Researcher: The target is the ECF-subfamily RNA polymerase sigma-24 subunit from Pseudonocardiaceae.

Target sequence: MTPGDSDDHAAAFGEFYHRERTRLFRFAAVMSPHLDHESAVQEAFVRAWRNWPAIAPGARRAWLVKTIRNLLVDQARRVERPSEVTDEVVARSRILVQRQREAETWHELNSTLAAIARLPDRLRTALVLRFWDFDDGEIADVLGCGRDSVRRYVSEARAQVSATVGNSERRVRGSRRGKGTT

Starting minibinder: MSREERLLRIAIRVILRLRRRGRNRLDALIQVIFEYGFDFSYDDLELIAHYVRELFDAFSDEELQEIEDAL

In silico complex, binder last:
Amino acid sequence: MTPGDSDDHAAAFGEFYHRERTRLFRFAAVMSPHLDHESAVQEAFVRAWRNWPAIAPGARRAWLVKTIRNLLVDQARRVERPSEVTDEVVARSRILVQRQREAETWHELNSTLAAIARLPDRLRTALVLRFWDFDDGEIADVLGCGRDSVRRYVSEARAQVSATVGNSERRVRGSRRGKGTT
Amino acid sequence: MSREERLLRIAIRVILRLRRRGRNRLDALIQVIFEYGFDFSYDDLELIAHYVRELFDAFSDEELQEIEDAL
């Protein structure tokens, strides 16, 4: 027993927190844009601190991602869903103020964001983690599945995003080309 | 270095990294969103996305590297 063990854990936790908090916060926001994802991430780090010696160092990212997902699921069960009419009005107001010259880039960016938000949870988790360079083993651990399933989920997630963005592009082009063509 | 040069450098680095992994332009846009979407204003993200849209298929890796080196 060494007198510095709790100080060593605090230093390691602090380094991990500084390194990972932003990415985990963004993960939570991608997974649940309508919920209090800040509280879920804060609670997950509190739990990680309490369990720090029991979490293998190589498993800490996956452990926190899994914990955040569970906390967001629990939040979703407690929250009555708000009306989306208000969100649409706000989005339309910003569109009217914002855009003339770069509508195709703006549309593609927003369509991609929307496509990601509409992915089923398992696919969205796999996609986000793959783009943040989690390996197949880490993603499999988070999702409770095999490595081959991870590859399938990422491929399907990319396919669904591509299909959604492609459909949105056709609608925008059709809308713009309805006037004045010879 | 100007704002526009900084954002162009980001776009080039994302394009080169993704193309070396055999990834396409949509993947590069997804990467911009996940990597930079929380650190940059919407106008900055839009400009990075614009550079990705315009440059991804227009230039070779060597040409993109030359553009970046000139910044």
């Amino acid at each position: 027993m060494t007198p510095g063990d709790s100080d060593d854990h605090a230093a390691a936790f602090g380094e991990f927190y500084h390194r990972e908090r932003t990415r985990l916060f963004r993960f939570a926001a991608v997974m649940s844009p309508h919920l209090d994802h800040e509280s879920a991430v804060q609670e997950a780090f509190v739990r990680a601190w309490r369990n720090w010696p029991a979490i293998a160092p190589g498993a800490r990212r996956a452990w926190l991602v899994k914990t955040i997902r569970n906390l967001l699921v629990d939040q979703a069960r407690r929250v009555e869903r708000p009306s989306e009419v208000t969100d649409e009005v706000v989005a339309r107001s910003r569109i009217l103020v914002q855009r003339q010259r770069e509508a195709e880039t703006w549309h593609e960016l927003n369509s991609t964001l929307a496509a990601i938000a509409r992915l089923p949870d398992r696919l969205r988790t796999a996609l986000v983690l793959r783009f943040w360079d989690f390996d197949d083993g880490e993603i499999a651990d988070v999702l409770g599945c095999g490595r081959d399933s991870v590859r399938r989920y990422v491929s399907e997630a990319r396919a669904q995003v591509s299909a959604t963005v492609g459909n949105s592009e056709r609608r925008v082009r059709g809308s713009r080309r309805g006037k004045g063509t010879t | 270095m100007s704002r526009e040069e900084r954002l162009l450098r980001i776009a080039i680095r994302v394009i080169l990294r993704l193309r070396r992994r055999g990834r396409n332009r949509l993947d590069a846009l997804i990467q911009v969103i996940f990597e930079y979407g929380f650190d940059f204003s919407y106008d900055d993200l839009e400009l990075i996305a614009h550079y990705v849209r315009e440059l991804f298929d227009a230039f070779s890796d060597e040409e993109l590297q030359e553009i970046e080196d000139a910044l």

Modeller: Every structure and effect here is computed rather than measured, resting on how a structure prediction model rates the interface.

Researcher: What do the binder edits F34N and F38D do?

Modeller: They are predicted to diminish binding sharply. Binder F34, on helix 2, nestles among target V30, I116, L127, V128, F131 and W132, while F38, in the following loop, rests against target R26 and A29. The variant cannot be placed reliably, but small polar side chains probably suit this largely hydrophobic surface poorly. We keep the starting design.

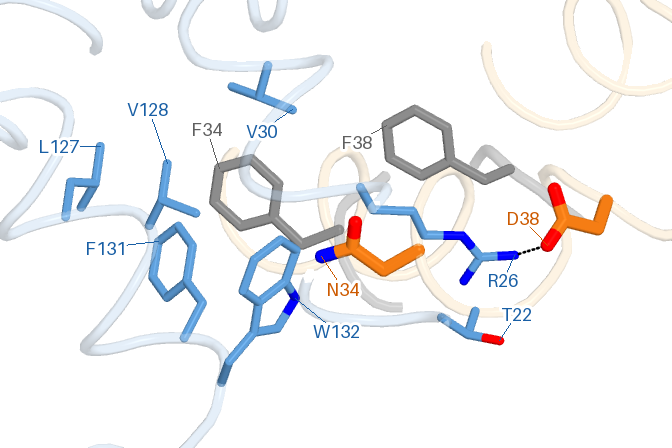
F34N and F38D, with old side chains gray, new ones orange and target residues, including V30, F131 and W132, blue. Each close-up shows one of several predicted models, with close polar atoms joined by dashes; a bond that most other predictions lack is treated as absent in the text.

Researcher: And L26F with I33F, both on helix 2?

Modeller: The pair scores far below the start and is dropped. Binder L26 lies against target V161 and S162, and I33 against target L109, T112 and L113. The rings may be too bulky there, though the new arrangement is uncertain.

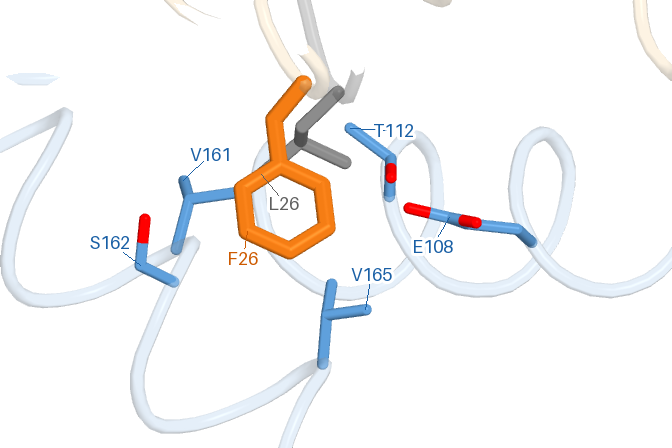
L26F with target T112, V161, S162 and V165.

Researcher: What about L26A with F38W?

Modeller: Predicted affinity falls steeply, so neither stays. Alanine could lose leucine's contact with target V161 and S162, while tryptophan could crowd target R26 and A29. No dependable structure emerges to check either idea.

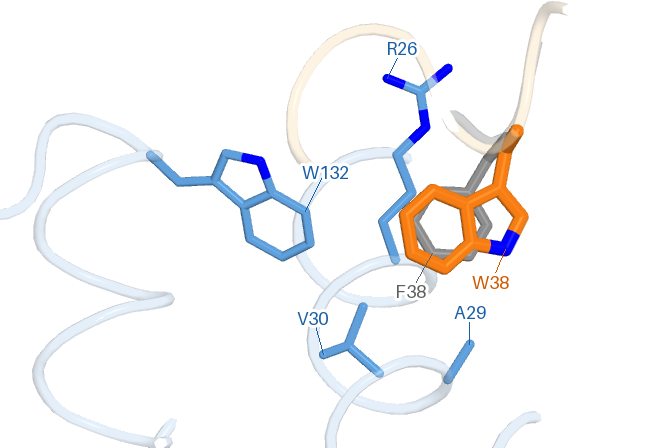
F38W with target R26, A29, V30 and W132.

Researcher: How do F38H and Y42F fare?

Modeller: This variant is expected to be a weaker binder, and the start stands. Binder H38 touches target F25 and R26 but leaves A29. On helix 3, binder F42 retains target W106 and L109 but lacks tyrosine's contact with Q98. Either loss might matter.

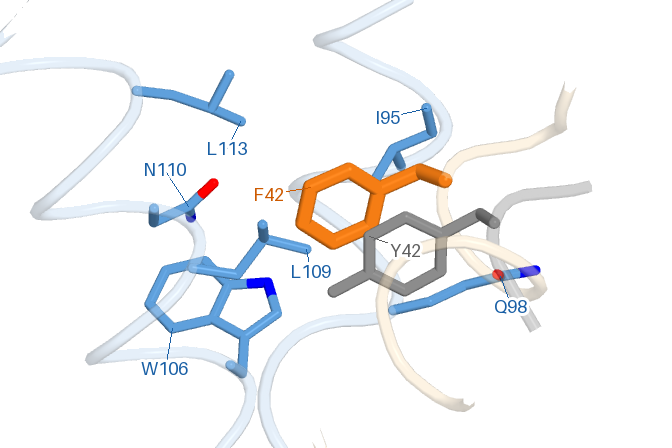
Y42F with target Q98, W106 and L109.

Researcher: What does H50S do alone?

Modeller: It is predicted to boost binding, giving the best design so far. This helix 3 histidine only grazes target T105, and serine makes no lasting contact, so the contacts leave the gain unexplained.

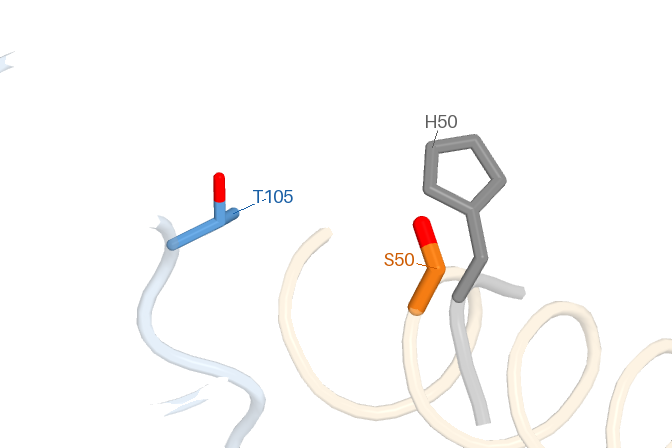
H50S with target T105.

Researcher: From there, what about L26E and I33H?

Modeller: They are expected to reduce affinity greatly and are discarded. Binder L26 meets target V161 and S162, and I33 meets target L109, T112, L113 and I116. The variant's placement is unclear, but burying charged or polar groups on these mostly nonpolar patches is probably costly.

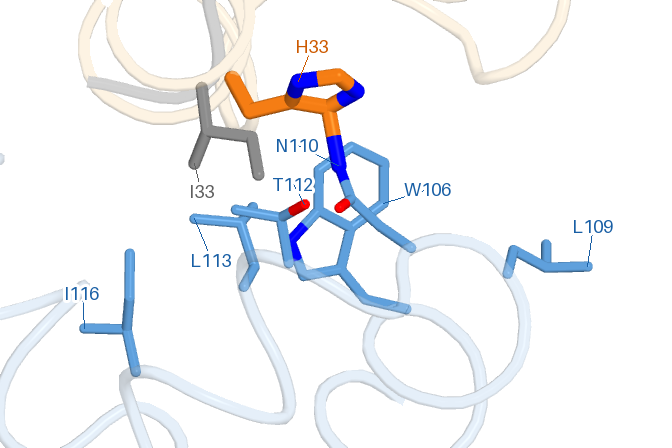
I33H with target L109, T112, L113 and I116.

Researcher: And E46M, on helix 3?

Modeller: It scores far below the best design so far, so glutamate stays. Binder E46 leans on target H107 and hydrogen-bonds to it. Methionine may give up that bond without a compensating fit, although it has no trustworthy modelled position.

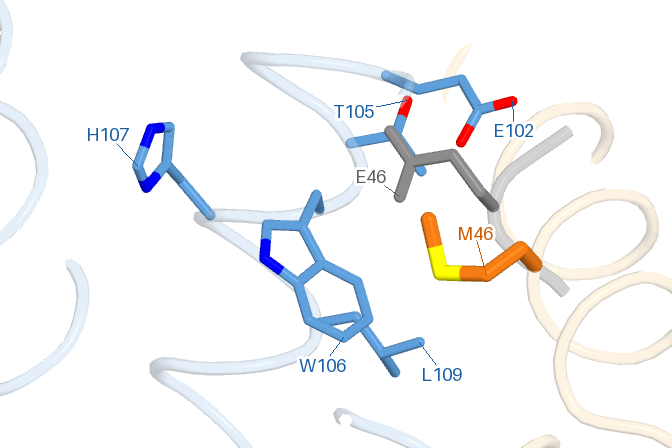
E46M with target T105, W106, H107 and L109.

Researcher: What happens with Y42R and L45F, on the same helix?

Modeller: Predicted affinity falls a long way, and both are rejected. Binder Y42 contacts target L109 and hydrogen-bonds to N110, while binder L45 just brushes L109. Added charge or bulk beside that target leucine could be unfavorable, but the new complex is too uncertain to tell.

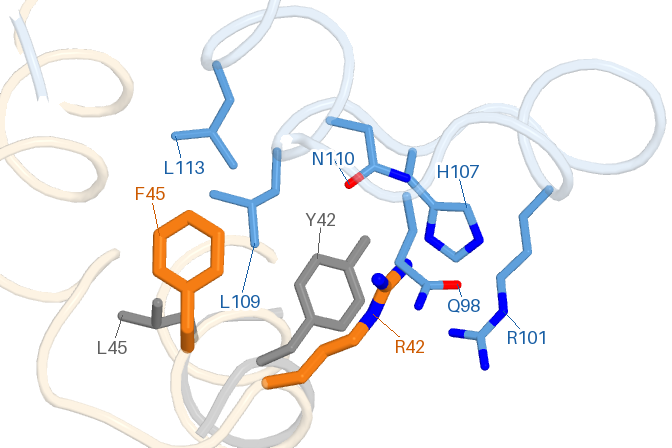
Y42R and L45F, laid onto the earlier design's pose, with target H107, L109 and N110.

Researcher: How about Q31D with F38A?

Modeller: The result is expected to be a much weaker binder and is set aside. Binder Q31, on helix 2, lies against target F131 and hydrogen-bonds to its backbone. Binder F38 here reaches target R26, A29, V30 and I95. Shorter side chains plausibly forfeit these contacts, though no reliable structure shows it.

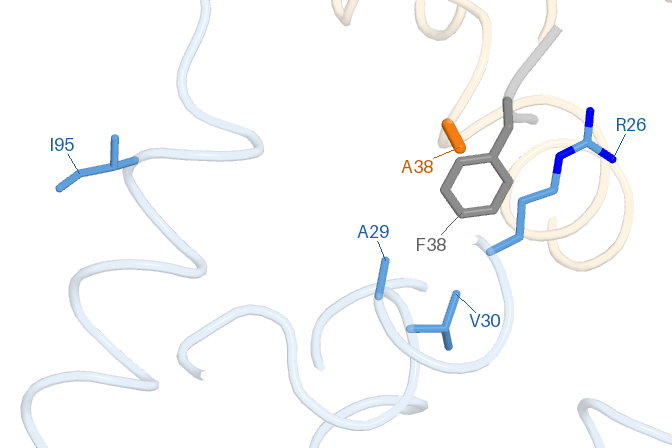
F38A with target R26, A29, V30 and I95.

Researcher: The next step pairs N24D with E35N. What follows?

Modeller: Predicted affinity rises, and both carry forward. In the loop before helix 2, binder N24 has no stable partner, whereas D24 forms a salt bridge with target R158. On helix 2, binder E35 only skims target W132, whereas N35 hydrogen-bonds to it. Either new interaction could account for the gain.

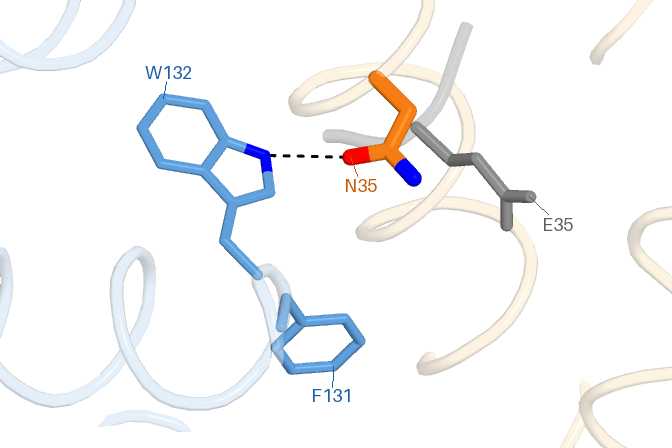
E35N with target F131 and W132.

Researcher: And L8Q with E46L?

Modeller: Together they are expected to enhance affinity, and both are kept. Binder position 8, on helix 1, has no persistent target contact before or after. Binder L46 trades glutamate's bond to target H107 for packing against T105, W106 and L109. Binder N35 also gains a backbone hydrogen bond with target R26, and binder R53 a salt bridge with target E104. Branched leucine may fit where methionine does not, but the accompanying edits prevent a clean comparison.

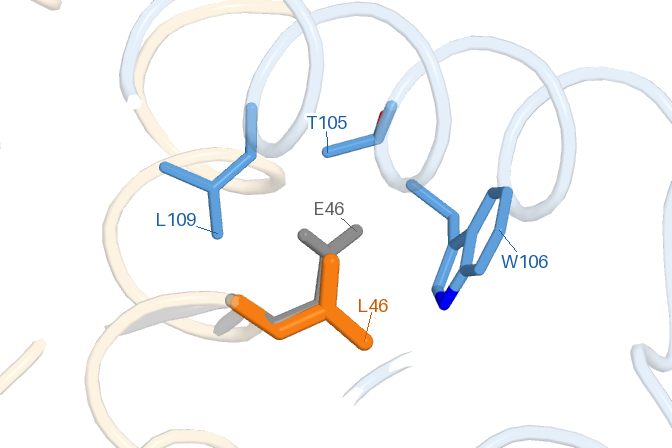
E46L, with the old binder laid onto the new pose, beside target T105, W106 and L109.

Researcher: What do D27Q and N35F do on helix 2?

Modeller: They are predicted to diminish binding greatly, so neither is adopted. Binder Q27 still touches target F131, but replaces aspartate's salt bridge to target R158 with a hydrogen bond. Binder F35 loses the hydrogen bond to target W132 and instead presses against F27, V128 and W132. The binder shifts, with its L29 losing target L109 and T112, and its I33 losing T112. The new packing apparently cannot repay those losses.

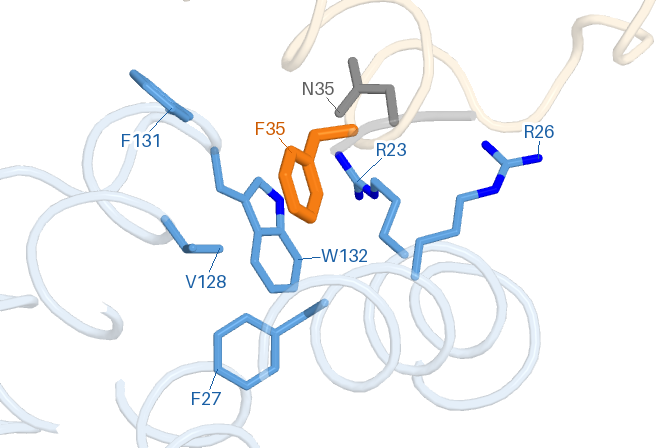
N35F with target R23, F27, V128 and W132.

Researcher: What about F34M with Y42Q?

Modeller: This scores far below the best design so far and is dropped. Binder M34 retains part of phenylalanine's pocket but loses target L127 and F131. Binder Q42 touches target L96 instead of W106, L109 and N110. Binder I30 picks up target I116 as binder I33 loses it, and binder L46 leaves target L109, suggesting disruption beyond the edited sites.

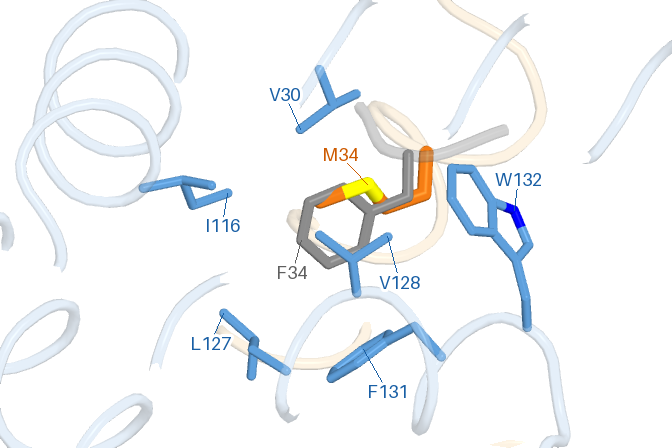
F34M with target V30, L127, F131 and W132.

Researcher: And F38A with S50P?

Modeller: Predicted affinity falls sharply, and neither is retained. Binder A38 touches target R26 in place of A29 and V30. Binder P50 meets target T105, as serine now does, but proline may strain helix 3. Binder I33 also loses target T112 and I116, and binder F34 loses target L127, so the central packing seems to loosen.

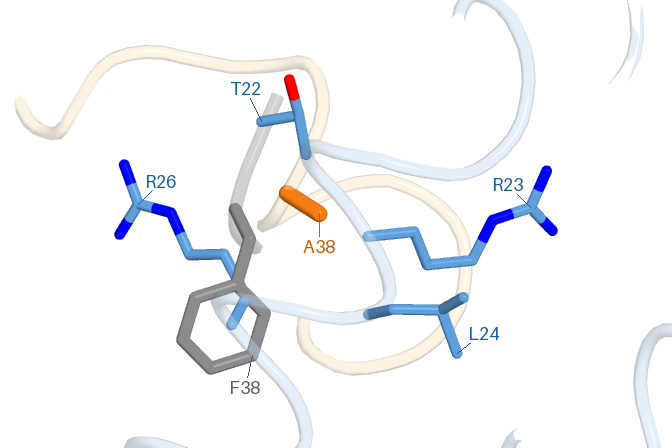
F38A, with the old binder laid onto the new pose, beside target T22, R23, L24 and R26.

Researcher: How does F34M fare alongside Y42L?

Modeller: That combination is expected to reduce affinity markedly and is also discarded. Binder M34 again misses target L127 and F131, while binder L42 moves to target L96. Binder L29 loses target T112, and target I116 again passes from binder I33 to I30. Hydrophobicity alone seems insufficient to replace these two aromatics, though their effects are not separated.

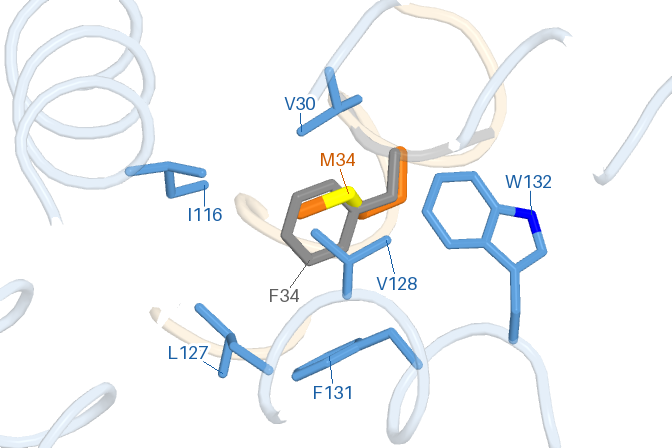
F34M with target I116, L127, V128 and F131.

Researcher: What about R17K with D39V?

Modeller: The pair scores above the best design so far and is kept. On helix 1, binder K17 preserves arginine's salt bridge with target D133. In the loop after helix 2, binder V39 replaces aspartate's salt bridge to target R26 with packing. Valine may suit that arginine's hydrocarbon stem, but neither edit is tested alone.

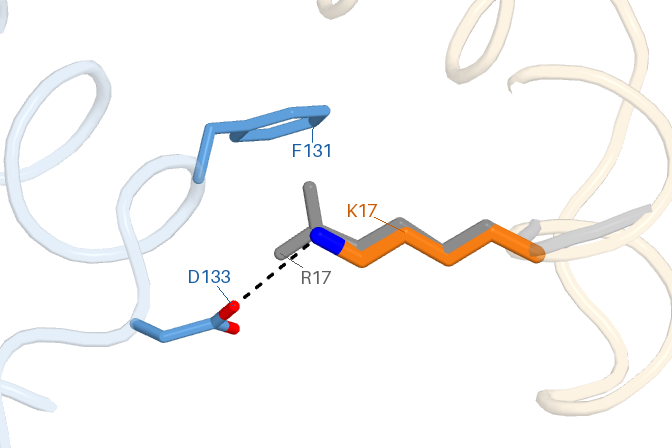
R17K with target F131 and D133.

Researcher: Which design is best overall?

Modeller: The one carrying L8Q, R17K, N24D, E35N, D39V, E46L and H50S, which is expected to be a much stronger binder than the start.

Its sequence is: MSREERLQRIAIRVILKLRRRGRDRLDALIQVIFNYGFVFSYDDLLLIASYVRELFDAFSDEELQEIEDAL

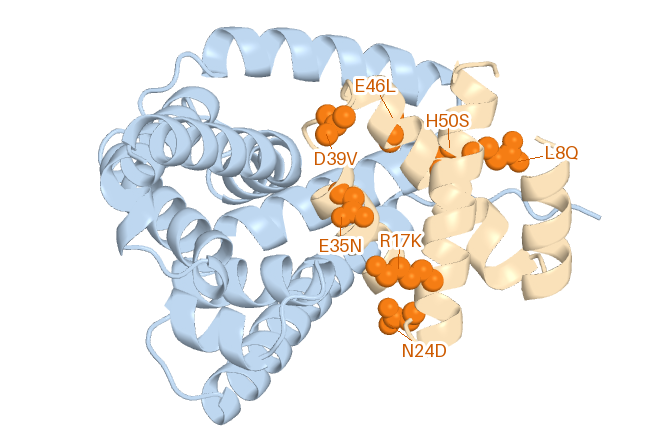
The final complex, with the target pale blue, the binder pale orange and side chains that differ from the start as orange spheres.

Researcher: What does this target want from a binder?

Modeller: The predictions favor a hydrophobic center on helix 2: aromatic F34 in the target pocket around L127, F131 and W132, with aliphatic L26, L29, I30 and I33 covering target L109, T112, I116 and V161. Beside it, they favor binder F38 against target A29 and V30, binder V39 against target R26, and binder Y42 and L46 against target W106 and L109, with serine preferred to histidine at binder position 50.

Around that center, they favor complementary polar groups. Acidic binder D24 and D27 face target R158, basic binder K17 and R21 face target D133, and binder R25 and R53 meet the target's E104 and E108 patch. Binder amides Q31 and N35 hydrogen-bond to target F131 and W132.

They argue against replacing the binder's aromatics at 34, 38 and 42, putting bulky or polar residues at 26 and 33, or using methionine at 46 or proline at 50. Most of this evidence comes from paired edits, so the overall pattern is firmer than any single position's contribution.